Designing a minibinder against a YokE-like PH domain

The target is a YokE-like PH domain-containing protein from Alkalihalobacillus trypoxylicola, possibly just one domain of it: MLPIVKQKCVEIRQEIHWTEKRIIESSFHIILDKKQLLIKDEKIPISKILDISYRIDQKQSSIGYLYLHTIHGVRTFHIREDPTYFIEIFKKIRSETEQYG

The starting binder is a helical miniprotein of 70 residues: NNNYFDLKKFVKVALKGGIEEAKKIVKIHISDYKRFIEEEEAKENPDEDELEYFKERLEDMEELLEKLSQ

In silico complex, binder last:
């Protein structure tokens, strides 16, 4: 039985406080199991996900990117943590689904 | 680290619903990447590496659509 895994994603917003811009960072997790990917309150079945890819910039203070390729288009997420285990588990789930489905 | 998009697997999965469905999916991705490029280029400080990624994926999708349309 493949594990349930999650990937921390970040949200970046700018707020104006007095005369200065502030960068506000908050986070959430996307959660993957053998049936679906949960994004906050949205559920995407594995069968609708074509691929998950990423790009991590090694520059100082850089935000990385996670790309969710679905039958309905591309979703983008900002990440600071290495997603390779998350993607590895996705590929294993997809491979099992492909073999039986 | 620059582990990236698996075009071969994308094509295989997209074709599960047939060639016309695959074309629809690819067209949606083309539209998305064009929008992402436009939005990034409009930023005060565009991320050039992100633009390069989007442009590469757009080229992949346009080439794929051409092949699916033969």
């Amino acid at each position: 039985m493949l594990p349930i895994v999650k990937q921390k994603c970040v949200e970046i917003r700018q707020e104006i406080h007095w005369t200065e811009k502030r960068i506000i960072e908050s986070s959430f997790h996307i959660i993957l199991d053998k049936k679906q990917l949960l994004i906050k309150d949205e559920k995407i079945p594995i069968s609708k996900i074509l691929d998950i890819s990423y790009r991590i910039d090694q520059k100082q203070s850089s935000i990385g990117y996670l790309y969710l390729h679905t039958i309905h288009g591309v979703r983008t997420f900002h990440i600071r943590e290495d997603p390779t285990y998350f993607i590895e588990i996705f590929k294993k789930i997809r491979s099992e689904t492909e073999q039986y489905g | 680290n620059n582990n990236y998009f698996d075009l071969k697997k994308f094509v295989k999965v997209a074709l599960k619903g047939g060639i016309e469905e695959a074309k629809k999916i690819v067209k949606i991705h083309i539209s998305d990447y064009k929008r992402f490029i436009e939005e990034e280029e409009a930023k005060e400080n565009p991320d050039e590496d992100e633009l390069e990624y989007f442009k590469e994926r757009l080229e992949d999708m346009e080439e794929l659509l051409e092949k699916l349309s033969q």

The site is mostly a face of β-strands. The binder's N-terminal loop and first helix lie by target Leu50 and Tyr54, and reach Arg94 and Glu98 on a target helix. Its second helix covers target His69 through Thr76, and its third meets target Ser53, Arg55, Tyr65 and Tyr67. All structures and binding outcomes here come from a model that predicts structure, and none has been measured experimentally.

Each variant is compared with the parent sequence, the best design up to that point, and its mutations are kept only if it improves on that parent. Mutations are always in the binder.

Phe5→Asn together with Tyr33→Leu is predicted to destabilize the complex severely. In the parent, both aromatic residues meet target His69: Phe5 packs against it from the N-terminal loop, while Tyr33 hydrogen-bonds to it from the second helix and rests on target Val74. The variant cannot be placed reliably. Removing both rings may leave the histidine poorly enclosed, though the two effects cannot be separated.

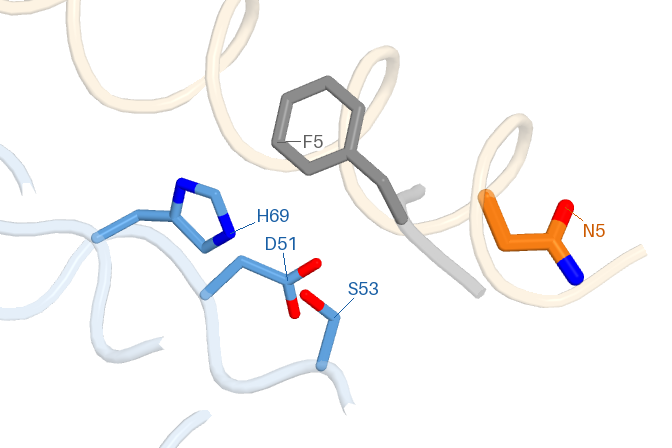
Phe5→Asn near target Asp51, Ser53 and His69, with the variant overlaid on the parent's pose, the old side chain gray, the new one orange and target residues blue. These views use one predicted model apiece and draw its polar contacts as dashes; the text goes by what most predictions agree on, which may be fewer bonds.

Tyr53→Val, in the third helix, is predicted to weaken binding. Valine still packs against target Arg55 and Tyr67 but cannot make tyrosine's hydrogen bond to target Ser53. Binder Arg57 takes up that bond, and the salt bridge to target Arg55 passes from binder Asp47 to Asp49. These rearrangements apparently do not replace a long aromatic side chain with a polar tip.

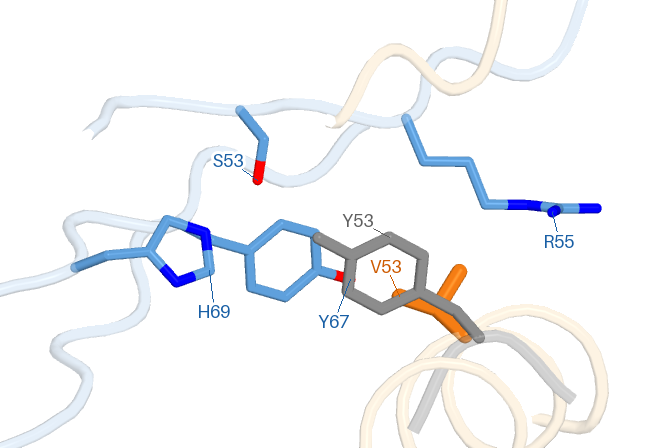
Tyr53→Val with target Ser53, Arg55, Tyr67 and His69.

Combining Lys9→Tyr with Ile25→Leu is predicted to weaken binding greatly. Lys9, in the first helix, forms a salt bridge with target Glu98 despite lying against the like-charged target Arg94. Ile25, in the second, packs on target Ile71. No dependable pose emerges, so either the lost charge or the altered hydrophobic shape could be responsible.

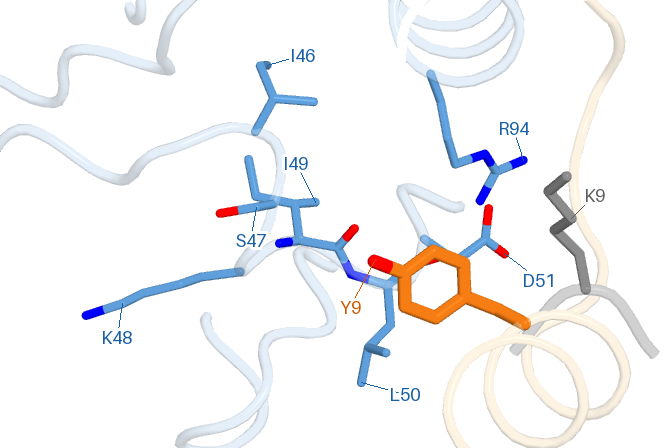
Lys9→Tyr overlaid on the parent's pose, near target Leu50, Asp51 and Arg94.

Glu50→Leu alone is predicted to destabilize the complex sharply. This third-helix glutamate lies against target Tyr65 and hydrogen-bonds to target Tyr67. The model finds no convincing arrangement with leucine, which suggests that a small hydrophobic group cannot stand in for the carboxylate beside these tyrosines.

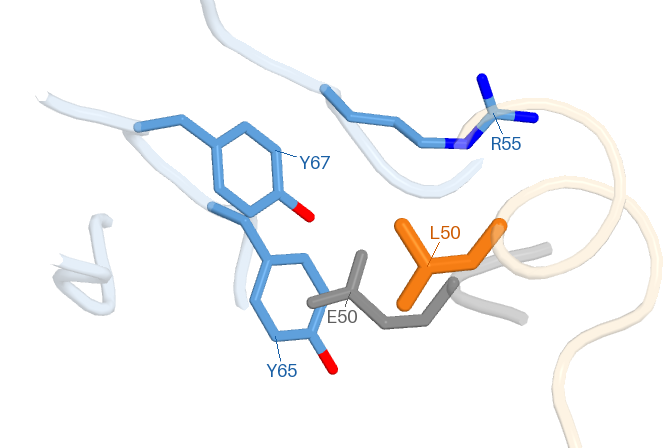
Glu50→Leu with target Arg55, Tyr65 and Tyr67.

With Tyr33→Leu and Glu50→Trp, binding is predicted to weaken. Leu33 only grazes target Val74 and loses the hydrogen bond to target His69, which binder His29 and Tyr53 now make instead. His29 gives up its bond to the target Thr70 backbone, and binder Asp47 its salt bridge. Trp50 loses the bond to target Tyr67 but spreads over target Tyr65, Tyr67, Thr76 and His78. That broader packing may be why this pair fares less badly than Glu50→Leu.

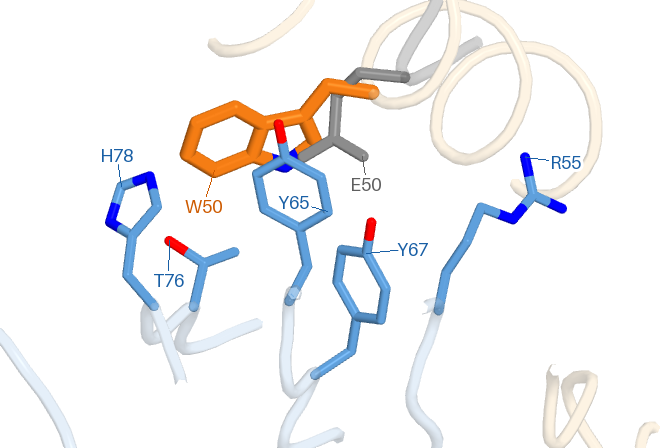
Glu50→Trp with target Arg55, Tyr65, Tyr67, Thr76 and His78.

A large destabilization is predicted for Asp32→Asn with Tyr33→Arg. In the parent, these second-helix neighbors both pack on target Val74, and Asp32 hydrogen-bonds to its backbone. The variant's position is uncertain. One possibility is that arginine's charge is poorly accommodated between target His69 and Val74, but it is not tested alone.

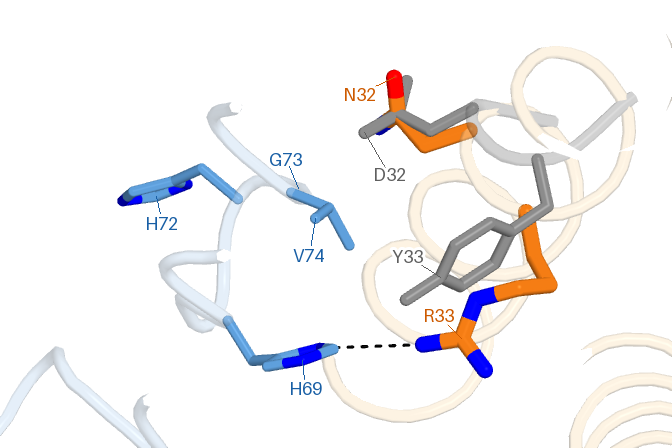
Asp32→Asn and Tyr33→Arg with target His69, His72, Gly73 and Val74.

Asn3→Phe is predicted to weaken binding. The loop asparagine just brushes target Tyr54, and phenylalanine finds no lasting partner. The contacts offer little explanation for the loss.

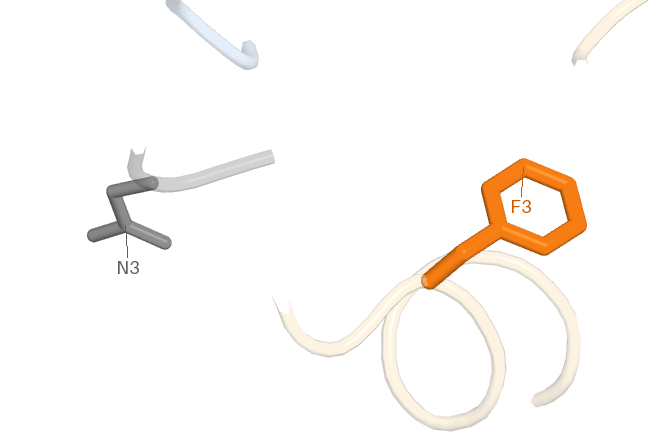
Asn3→Phe with the old binder overlaid on the new pose and no target residue near enough to draw.

Phe54→His leaves predicted binding about the same. The third-helix phenylalanine packs on target Tyr67, whereas the smaller, more polar histidine hardly reaches it, and binder Phe36 slips off target Thr76. This packing seems dispensable, but the mutation brings no gain and is dropped.

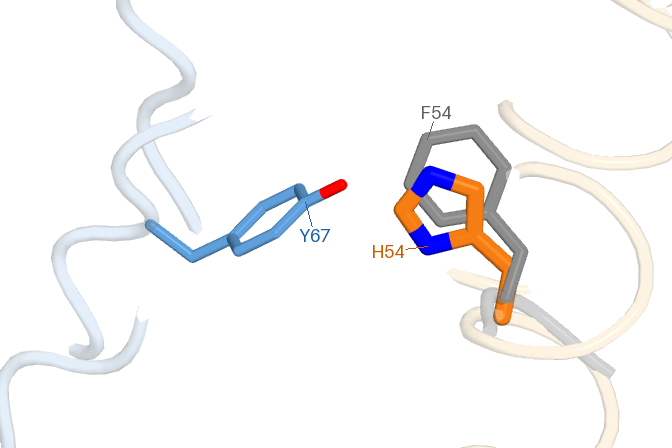
Phe54→His with target Tyr67.

Asp47→Gln has little effect on the predicted stability of the complex. In the loop before the third helix, aspartate forms a salt bridge with target Arg55 and a hydrogen bond with target Tyr65, but sits near the like-charged target Asp57. Glutamine keeps only a faint contact with Tyr65. Losing attraction and repulsion together may roughly cancel.

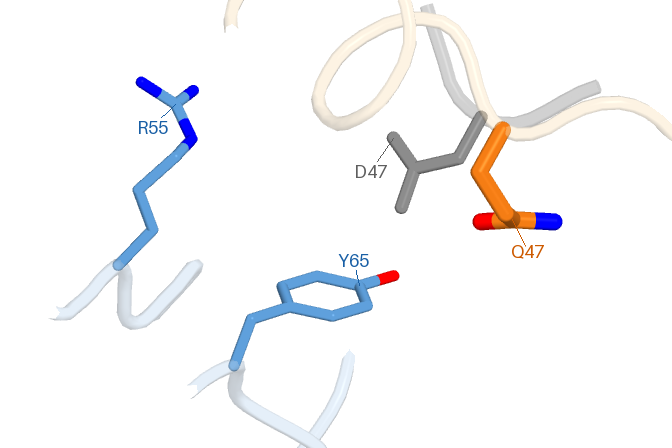
Asp47→Gln with target Arg55 and Tyr65.

The pair Phe5→Ile and Ile25→Tyr is predicted to weaken binding drastically. It removes the ring from target His69 and puts a bulkier residue where isoleucine meets target Ile71. With no trustworthy pose, neither mutation can be singled out.

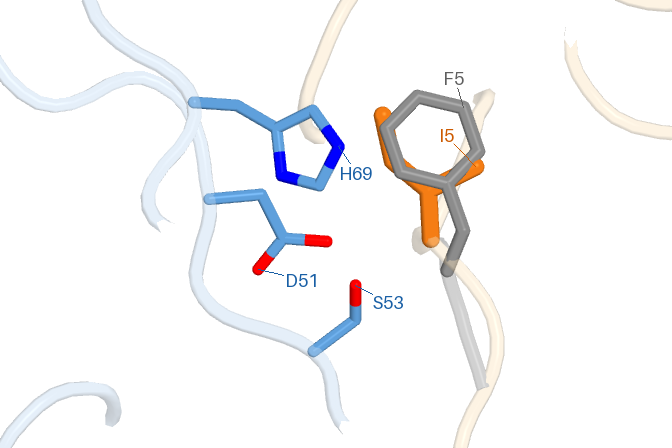
Phe5→Ile with target Asp51, Ser53 and His69.

Asp47→Glu leaves the predicted stability essentially unchanged. The longer acid keeps the salt bridge to target Arg55 and the hydrogen bond to target Tyr65, adds packing on that tyrosine, and avoids target Asp57. Tidier contacts bring no advantage, so this position appears tolerant, and the starting design remains the parent sequence.

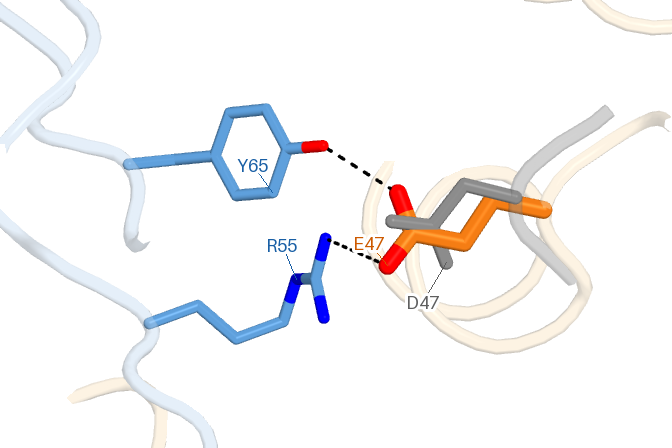
Asp47→Glu with target Arg55 and Tyr65.

Asn2→Lys with Val13→Lys is predicted to strengthen binding. Loop position 2 has no consistent target contact before or after. In the first helix, Val13 packs only on target Leu50, while Lys13 keeps that contact, extends along target Arg94 and Glu98, and forms a salt bridge with the glutamate. Binder Lys9 also ceases to crowd Arg94. Lysine's hydrocarbon stem and charged tip suit this mixed patch, making it the likelier contributor, although it is not isolated. Both mutations enter the parent sequence.

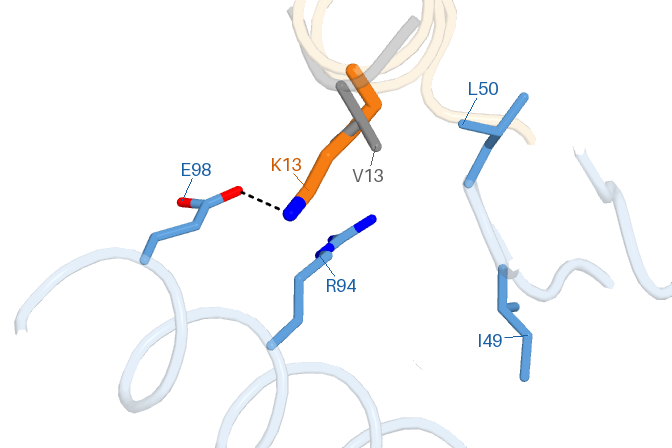
Val13→Lys with target Ile49, Leu50, Arg94 and Glu98.

Lys13→Trp with Ile25→Ser is predicted to destabilize the complex relative to this new parent. Tryptophan covers the same target residues but trades the Glu98 salt bridge for a hydrogen bond, while binder Lys12 picks up a bridge. Ser25 still touches target Ile71 and bonds to its backbone, yet binder His29 and Asp32 lose packing on target His69 and Val74. The new polar contacts may not repay the loss of lysine's charge or isoleucine's bulk.

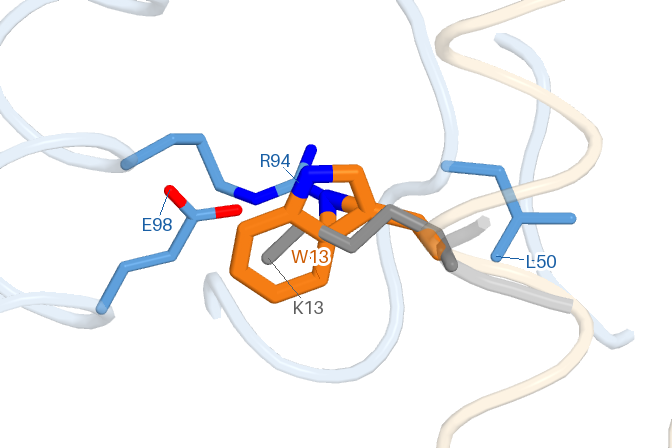
Lys13→Trp with target Leu50, Arg94 and Glu98.

Weaker binding is predicted for Tyr4→Val with Asp32→Asn. The loop tyrosine packs on target Tyr54, whereas valine only skims target Ser53 and Tyr54. Asn32 preserves both the packing and the backbone hydrogen bond at target Val74. The lost aromatic contact is the more visible cause, though the lost charge could also matter.

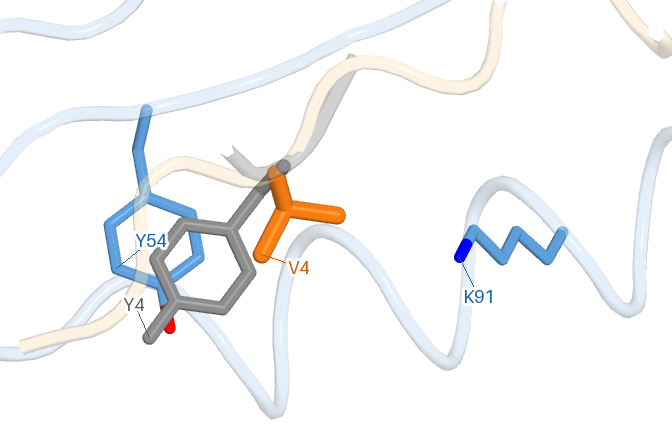
Tyr4→Val with target Tyr54 and Lys91.

Asn3→Glu makes no appreciable difference to predicted binding and is not kept. Asparagine has no stable contact in this parent, and glutamate lies against target Arg55 without forming a salt bridge. Bringing opposite charges near each other is evidently not enough here.

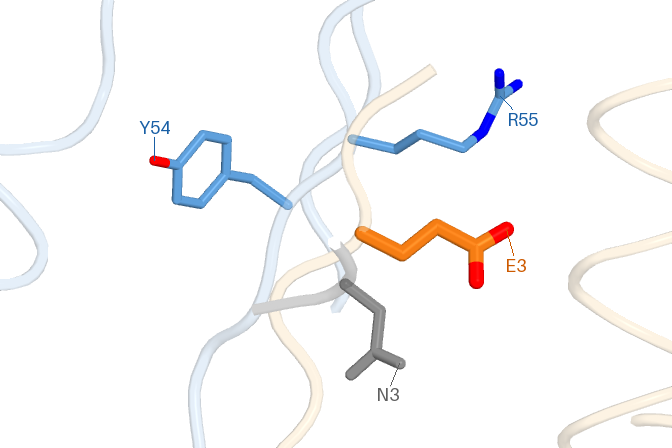
Asn3→Glu with target Tyr54 and Arg55.

Lys13→Val with Asp49→Glu is predicted to destabilize the complex greatly. Valine again reaches only target Leu50, giving up Arg94 and Glu98. In the third helix, Glu49 turns aspartate's marginal contact with target Arg55 into a salt bridge. Since binder Lys2 is still present, the result supports a role for Lys13, although Glu49 may carry its own cost.

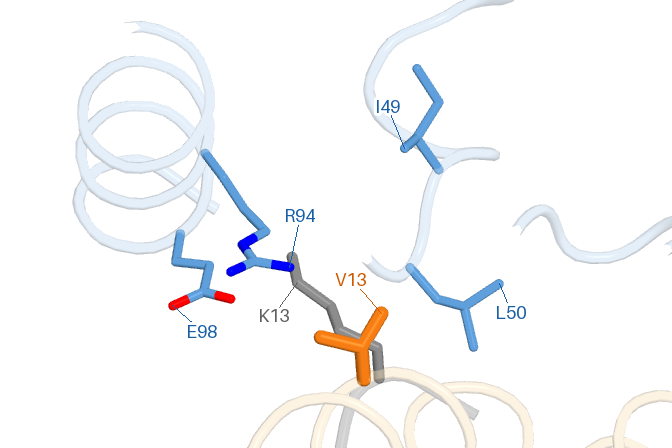
Lys13→Val with target Ile49, Leu50, Arg94 and Glu98.

Ala14→Leu is predicted to stabilize the complex. Both alanine and leucine make only glancing contact with target Leu50 from the first helix, and binder Asp32 loses its packing on target Val74. The contacts do not explain the gain; leucine might improve packing within the binder itself. It joins the parent sequence.

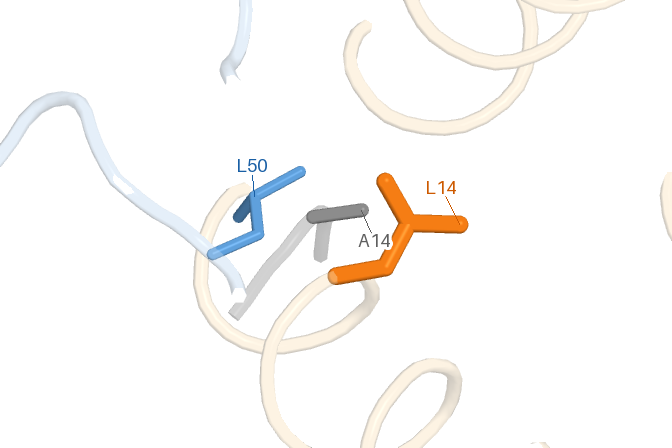
Ala14→Leu with target Leu50.

Phe36→Trp is predicted to weaken binding substantially. This second-helix phenylalanine rests on target Val74 and Thr76, while tryptophan retains only Thr76. The larger ring probably cannot sit against both, and the mutation is discarded.

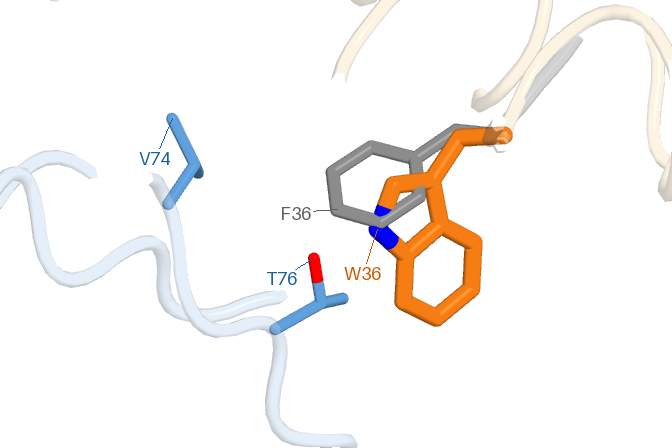
Phe36→Trp with target Val74 and Thr76.

The best design overall carries Asn2→Lys, Val13→Lys and Ala14→Leu. It is predicted to bind far more strongly than the starting design, and its interface is modelled with confidence: NKNYFDLKKFVKKLLKGGIEEAKKIVKIHISDYKRFIEEEEAKENPDEDELEYFKERLEDMEELLEKLSQ

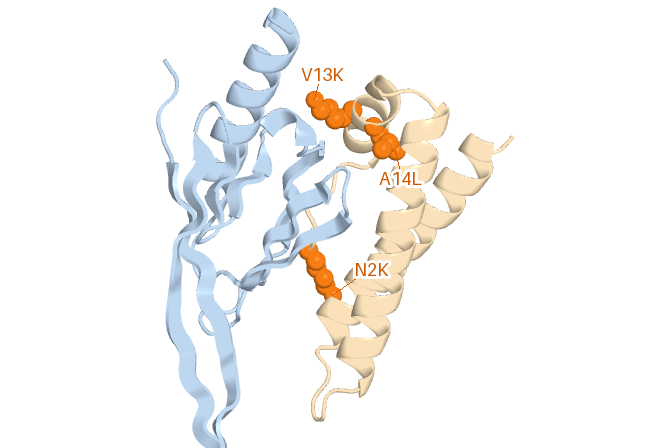
The final complex, with the target pale blue, the binder pale orange and side chains that differ from the start shown as orange spheres.

The predictions favor a binder that combines close packing with a few well-placed polar groups. The clearest evidence comes from single mutations: binder Phe36 against target Val74 and Thr76, Tyr53 reaching target Ser53 across Arg55 and Tyr67, and Glu50 hydrogen-bonding to target Tyr67 and, in the final model, pairing with Arg55. Leucine is preferred to alanine at binder position 14, for reasons that remain unclear.

Paired mutations point less firmly to lysine at binder position 13, spanning target Leu50 and Glu98, aromatic rings at 4, 5 and 33 around target Tyr54, His69 and Val74, and isoleucine at 25 against target Ile71. Binder Phe10 and His29 also pack on target His69 but are untested. Binder positions 47 and 54 tolerate the replacements tried. The predictions disfavor enlarging Phe36, shortening Tyr53, making Glu50 hydrophobic or placing phenylalanine at position 3, and they give no assurance that an extra salt bridge will help.